The target is a head-tail adaptor protein from Massilia.

Target sequence: MMNDRITLQRREAGEDRIGQPTQTWVDLAAVWAHVKFQTGAEAIRANAETSVVKASIRIRARQDVDAGMRAKFKTWLFEIKAPPLPDDRDPRFMFLVCEAVK

Starting antibody Fv, with VH and VL each numbered sequentially: VH: EVQLVESGGGLVQPGGSLRLSCAASGFTVSDYYINWVRQAPGKGLEWVGFILAKANRYTTEYSTSVKGRFTISRDNSKNTLYLQMNSLRAEDTAVYYCARAISVFVPGFWGQGTLVTVSS VL: DIQMTQSPSSLSASVGDRVTITCRASSSLVENHWYQQKPGKAPKLLIYDASSLQSGVPSRFSGSGSGTDYTLTISSLQPEDFATYYCQQDSEDGSTFGQGTKLEIK

Computed backbone of the complex, before any changes:
């Protein structure tokens, strides 16, 4: 059940008032999702670093989302770490592999 | 300059078959989601089906109104999709559009359509 | 199945008017999109994901809404805006277009 609302973001290059290169985050879209945080048991079985909060985010399939973009969910800010993975069970959906930025 | 051109429409008798073509230019068809949408004369829009990209193993889905009768296929060497329509019925009479989607059900770049008329 | 009520079914307005068209879905977990279609032409995507403006669409078009209720607004109607407008709702259970709103010159 996709009951979570997320905002997808991408970077846009720019310059500050003195001409130095900057990057800002802009909203791409707000969409329904299912946010699943990695459990402690899953982290232990994967021998993963427990200081990094990880999540899998399921959204409807779209072609404008890629690694290096971000997803905002409530107070969480997630970086998308890999190209989206198709949901083999239902091709109308895909998974975002995410790690919290903070 | 994304462009899609449908062709192959025409008059066909009930129970007959017809194959529509969707020729794409300005992009590689195998890299994008493509929808078929139809519009009966004087009526609204109806989603028909999609074919997903190579990364999604070209998965297809169809509306319940056409499932089992219509098949989407591709010829990547011609950058072209096909809609094979079998066991046609009067209610299949419509202008058929192919469209490059921005997401799985959202056709963002449309062709001009091709008319299919099913009547005796 | 998503059931939708698009209203009004037709609307007469003058150039310069502010026009609002509504779409109500039977489900609150939908993504909403808006299309414009002129006679003899293919539909054109205007708004996706409720409020995102498609490239090349004039800024006088805007979309809003959440849950079951969505609106398309044209802030200052232009002569080229007389057309039929369709909403589309999609969800986990499928996708449906509204029956359309014909916008005519008064």

All structures and binding outcomes here are computed predictions, and none comes from an experiment.

Q: Does changing VH T to S at position 59, S to F at 103 and V to I at 104, plus VL L to V at 29, hurt predicted binding?

A: Yes, badly, so the starting design remains the reference. In CDR-H3, VH I104 loses valine's backbone hydrogen bond and packing with target A61, and VH F105 leaves target R60. The other changed residues keep their partners, suggesting that added bulk displaces this loop.

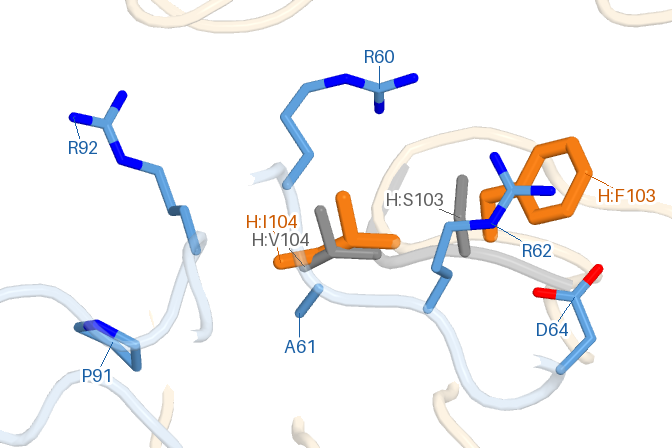
VH V to I at 104 and S to F at 103 near target R60, A61, R62 and R92, with old side chains gray, new ones orange and target residues blue. Only one of the repeated predictions is pictured each time, with dashes for its possible hydrogen bonds; the text goes by what most predictions agree on, which may be fewer bonds.

Q: Can you tell whether VH L to Q at position 52, with VL S to T at 28, damages the modelled interface?

A: Yes, binding likely suffers greatly, and the reference stays. VH L52 rested against target P91, while VL S28 only grazed target W32. Polar glutamine may suit the proline ring poorly, but this candidate cannot be placed reliably on the target.

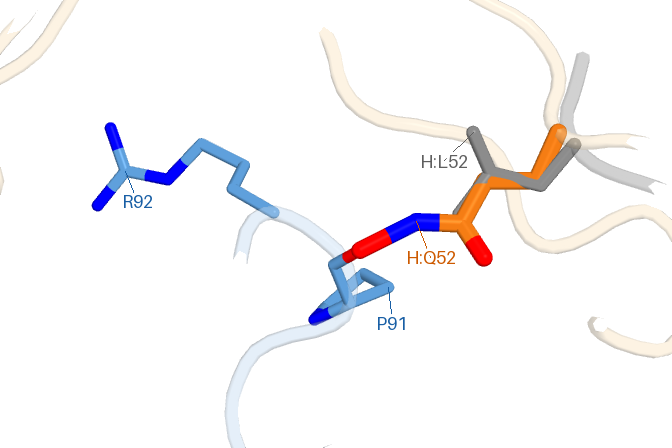
VH L to Q at 52, with target P91 and R92.

Q: Does the candidate with VH F to Y at position 105 retain, exceed or fall short of the reference's predicted binding?

A: It exceeds it and becomes the reference. The ring still lies against target R60, and tyrosine adds a hydrogen bond to target R92. Its hydroxyl probably explains the gain, giving arginine a polar partner without sacrificing aromatic packing.

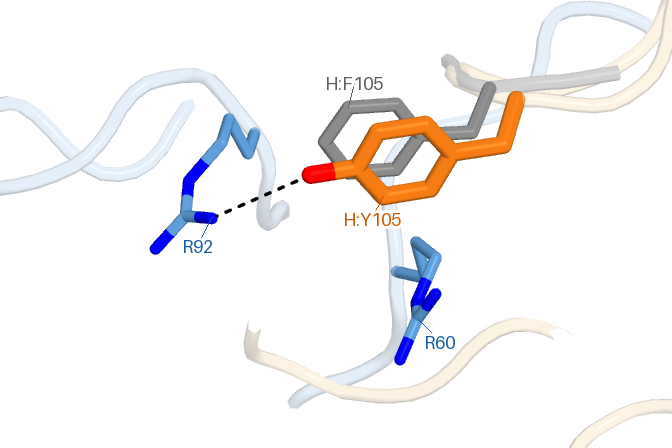
VH F to Y at 105, with target R60 and R92.

Q: What is the net predicted effect of VH Y to H at position 33 and V to T at 104, with VL L to G at 29 and S to G at 91?

A: A large loss in binding, so none is kept. VH Y33 and V104 both pressed against target A61, and VL L29 against target W32. Reduced nonpolar surface and floppier loops are plausible causes, though no dependable complex emerges to inspect.

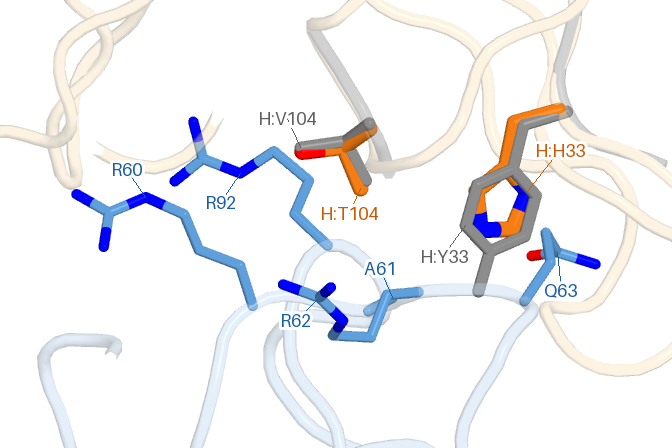
VH Y to H at 33 and V to T at 104, with target R60 through Q63 and R92.

Q: With VH Y to F at position 33 and VL L to K at 29, is the candidate expected to bind more tightly or more loosely?

A: More tightly, and both changes carry forward. VH F33 gives up target R62 but holds A61 and Q63. VL K29 preserves packing with target W32 and adds a hydrogen bond to target N3, as suits a long carbon chain with a polar tip. Either change could supply the benefit.

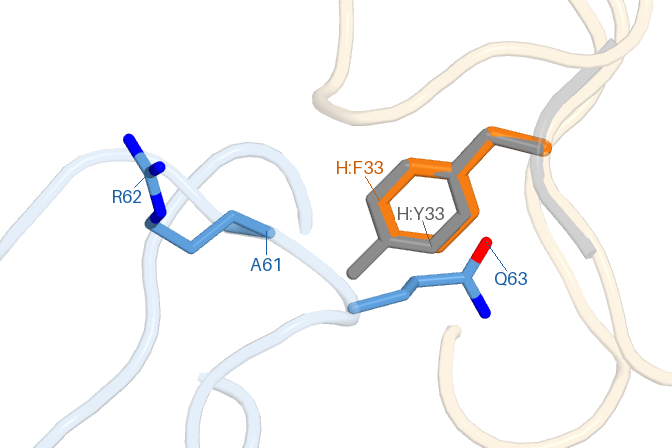
VH Y to F at 33, with target A61, R62 and Q63.

Q: Relative to the reference, do VH R to Q at position 57 and S to A at 103, with VL V to A at 30 and D to Y at 90, make a tighter or looser binder?

A: Neither; predicted affinity is similar, and the reference stands. VL Y90 replaces a salt bridge to target R60 with packing, and VL A30 loses a backbone hydrogen bond to target W32. VH Q57 takes over target P91 from VH L52 and T59, while VH A103 stays against target R62. Gains may offset losses.

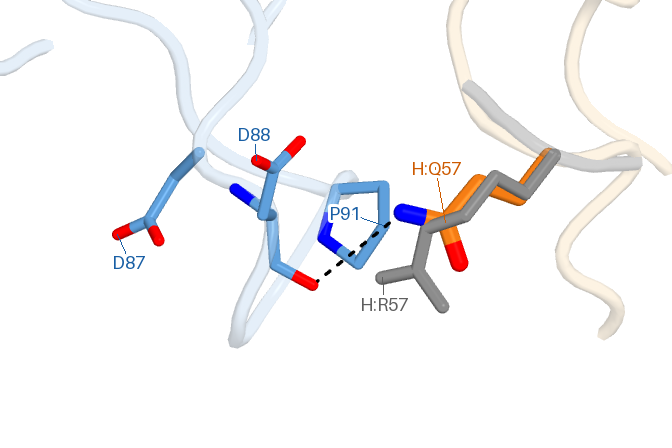
VH R to Q at 57, with target D87, D88 and P91.

Q: Does changing VH A to K at position 55 and I to L at 102, plus VL S to V at 52 and S to F at 91, hurt predicted binding?

A: No, it helps, and this becomes the reference. VL V52 trades a hydrogen bond to target L28's backbone for nonpolar contact with target A29. The other changed residues interact much as before, but VH S103 gains a hydrogen bond to target A61's backbone, VH Y32 meets target Q63, and VL E92's backbone switches from target R92 to R60. The benefit may therefore be partly indirect.

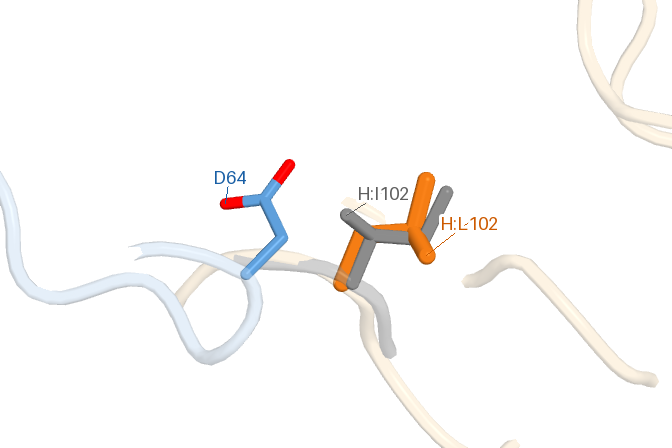
VH I to L at 102, with target D64.

Q: Can you tell whether VH S to R at position 103, with VL V to T at 52, damages the modelled interface?

A: Yes, binding likely suffers severely, and both are dropped. VH R103 loses serine's bond to target A61 and brings positive charge beside target R62. Neighbouring backbone bonds to target A61 and Q63 disappear, and VL T52 lets go of target A29. Repulsion and crowding probably unseat CDR-H3.

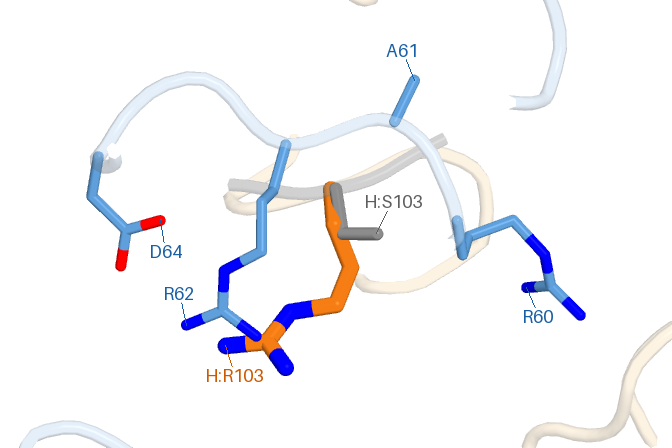
VH S to R at 103, with target R60, A61, R62 and D64.

Q: Does VH L to V at position 52, with VL D to G at 93, retain, exceed or fall short of the reference's predicted binding?

A: It falls short and is set aside. The shorter VH V52 scarcely reaches target P91. Target R92 loses its salt bridges to VL D93 and VH E61, and new packing elsewhere apparently cannot compensate.

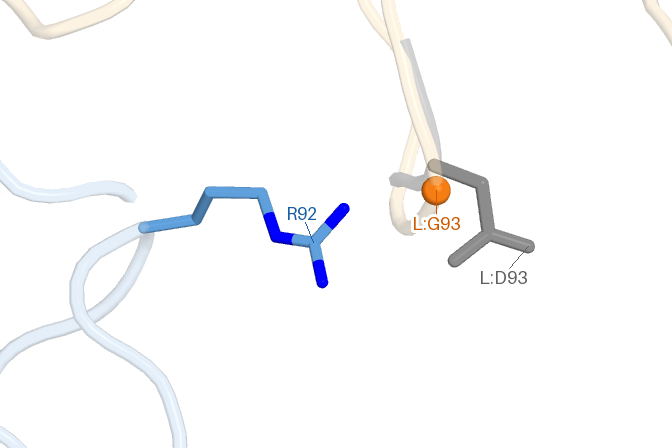
VL D to G at 93, with target R92.

Q: What is the net predicted effect of VL E to D at position 92?

A: Essentially none, so glutamate stays. The shorter acid gives up packing with target F93 and a backbone hydrogen bond to target R60. VL D93's salt bridge to target R92 also goes, so that bridge alone seems dispensable.

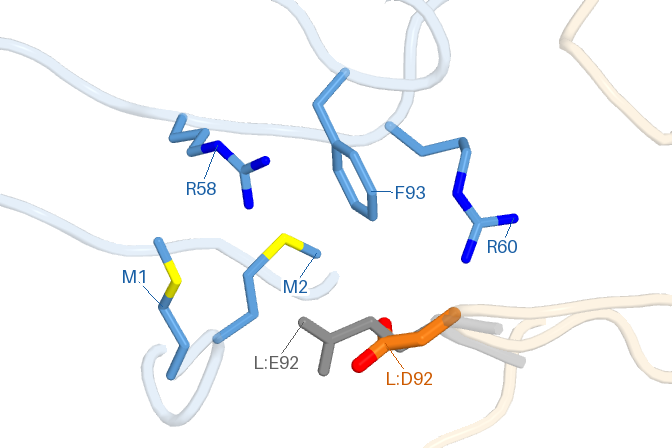
VL E to D at 92, with target M2, R60 and F93.

Q: With VH Y to F at position 32, A to G at 53 and Y to N at 105, plus VL G to A at 94, is the candidate expected to bind more tightly or more loosely?

A: More loosely, and the reference holds. VH N105 reproduces neither tyrosine's packing with target R60 nor its bond to target R92. VH F32 eases away from target Q63, while the other changed positions had only marginal contact. The missing ring is a likely contributor, though it is not tested alone.

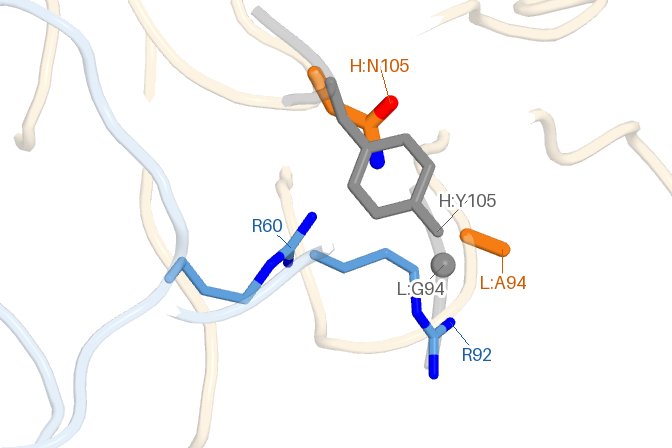
VH Y to N at 105 and VL G to A at 94, with target R60 and R92.

Q: Relative to the reference, do VH F to H at position 33 and R to Y at 57, with VL D to A at 90 and F to L at 91, make a tighter or looser binder?

A: Looser, by prediction, so none is adopted. VH H33 keeps target Q63 but loses A61, VL A90 cannot pair with target R60, and VL E31 turns from target R5 to R60. VH Y57 spreads over target P86, D88 and P91, apparently without repaying those losses.

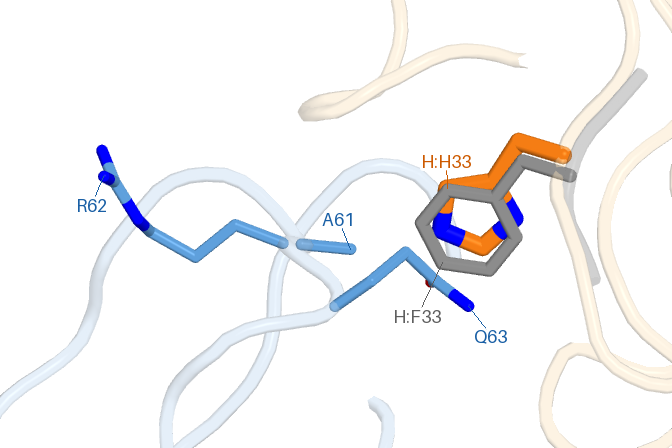
VH F to H at 33, with target A61, R62 and Q63.

Q: Does changing VH Y to Q at position 32, plus VL K to F at 29, Y to I at 48 and D to I at 49, hurt predicted binding?

A: Yes, it does, and the reference is unchanged. VL F29 and I49 still pack against the target but forfeit, respectively, the hydrogen bond to its N3 and the salt bridge to its R62. VL E31 also loses target R5. Nonpolar contact seems a poor substitute for these polar pairings.

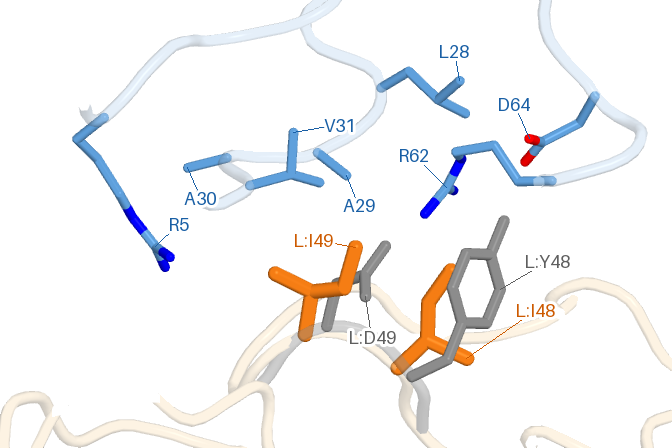
VL D to I at 49 and Y to I at 48, with target R5, A29, A30 and R62.

Q: Can you tell whether VH R to S at position 57 damages the modelled interface?

A: No, binding likely holds, though the change is not kept. Serine loses arginine's salt bridge to target D88 and finds no lasting replacement, suggesting that this pairing contributes little.

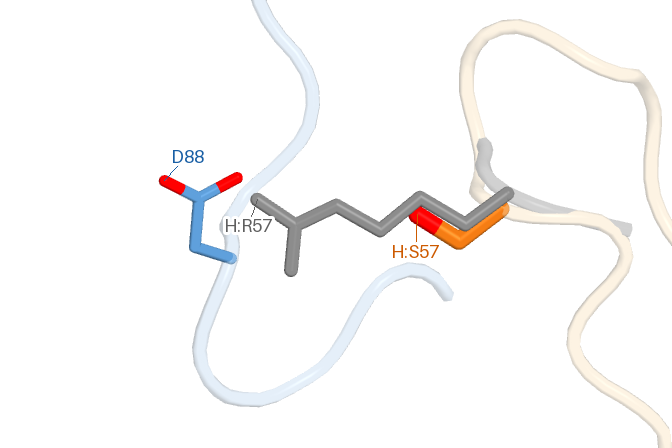
VH R to S at 57, with target D88.

Q: Does the candidate with VH D to A at position 31 and A to P at 101, plus VL D to T at 49 and D to E at 93, retain, exceed or fall short of the reference's predicted binding?

A: It falls far short and is discarded. VL T49, E93 and E31 lack the reference's salt bridges to target R62, R92 and R5, respectively. The backbone bond to target Q63 passes from VH position 31 to P101, and VH S103 releases target A61. Lost charge pairing and a loop constrained by proline may both contribute.

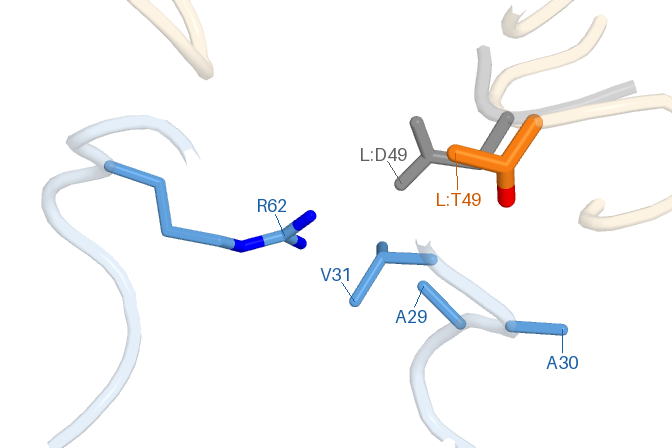
VL D to T at 49, with target A29, A30, V31 and R62.

Q: What is the net predicted effect of VH Y to P at position 32?

A: No appreciable effect, and tyrosine remains. Proline only brushes target Q63, where the aromatic ring had rested, so that packing appears optional.

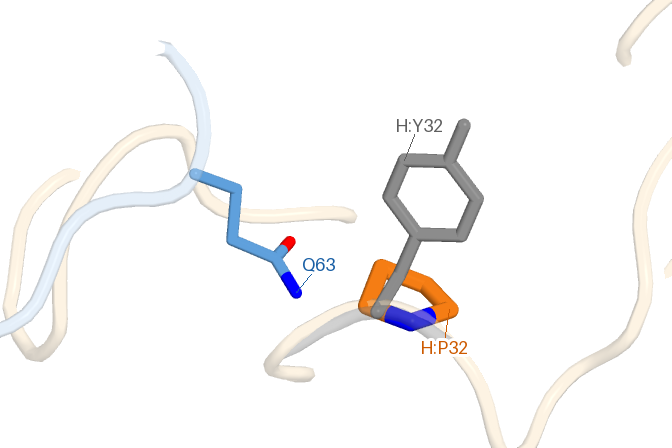
VH Y to P at 32, with target Q63.

Q: With VH D to H at position 31 and F to Q at 33, plus VL Y to I at 48 and D to T at 93, is the candidate expected to bind more tightly or more loosely?

A: Much more loosely, so the reference stays. VH H31 and Q33 lose their backbone bonds to target Q63, and the ring's packing with target A61 and Q63 vanishes. VL T93 touches target R92 without balancing its charge. A weakened CDR-H1 grip is a plausible part of the decline.

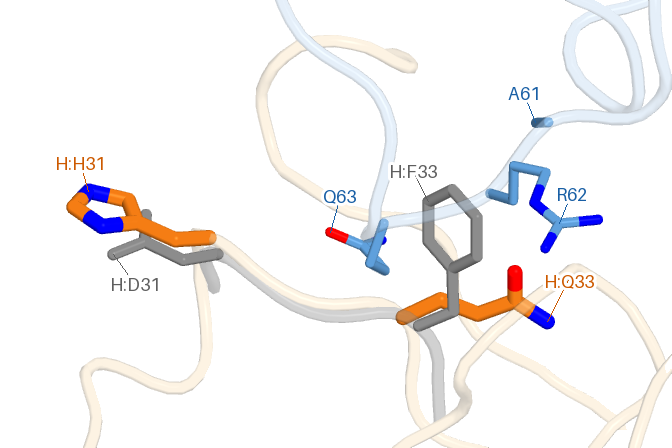
VH F to Q at 33 and D to H at 31, with target A61, R62 and Q63.

Q: Relative to the reference, does VH D to S at position 31 make a tighter or looser binder?

A: Neither; predicted affinity roughly matches the reference, which is retained. The hydrogen bond to target Q63 comes from the binder's backbone and survives with serine, so the acidic side chain seems unnecessary.

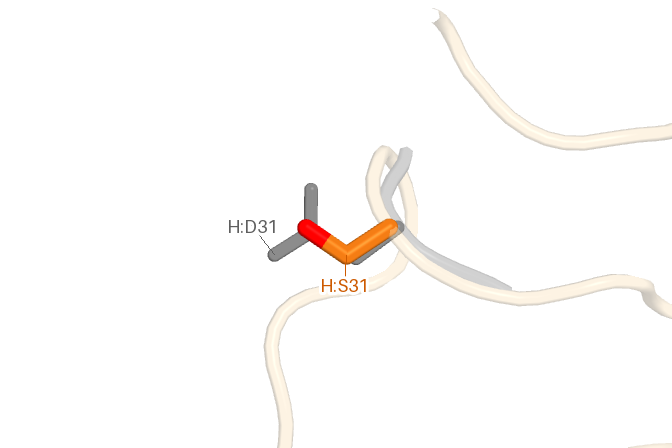
A close-up of VH D to S at 31.

The best design carries VH F33, K55, L102 and Y105 with VL K29, V52 and F91. Its interface is modelled with confidence, and it is predicted to bind far better than the starting design.

Final sequence: VH: EVQLVESGGGLVQPGGSLRLSCAASGFTVSDYFINWVRQAPGKGLEWVGFILAKKNRYTTEYSTSVKGRFTISRDNSKNTLYLQMNSLRAEDTAVYYCARALSVYVPGFWGQGTLVTVSS VL: DIQMTQSPSSLSASVGDRVTITCRASSSKVENHWYQQKPGKAPKLLIYDASVLQSGVPSRFSGSGSGTDYTLTISSLQPEDFATYYCQQDFEDGSTFGQGTKLEIK

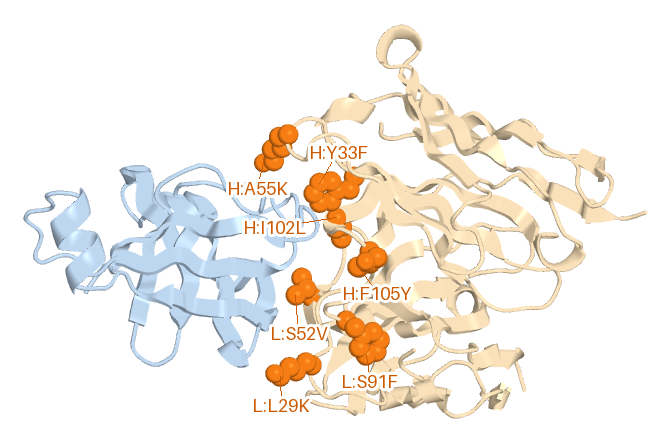
The final complex, with the target pale blue, the binder pale orange and side chains that differ from the start as orange spheres.

The predictions favor a binder that fits closely around the target's R60 to Q63 stretch and reaches its R92. The clearest preference is tyrosine at VH 105, which combines packing with a hydrogen bond. Evidence from combined changes also supports phenylalanine at VH 33, a small residue at VH 103, valine at VH 104 and leucine at VH 52 against target P91.

On VL, they favor lysine at 29 beside target N3 and W32, and acids at 31, 49 and 93 facing target R5, R62 and R92. Not every salt bridge is essential: those from VH 57, VL 90 and even VL 93 each disappear in a candidate whose predicted binding holds. VH 31 and 32 also allow some variation.

The changes to avoid, all inferred from candidates with several changes, are bulk or positive charge at VH 103, smaller polar replacements for the rings at VH 33 and 105, a shorter or polar residue at VH 52, and the loss of several pairings with target arginines at once.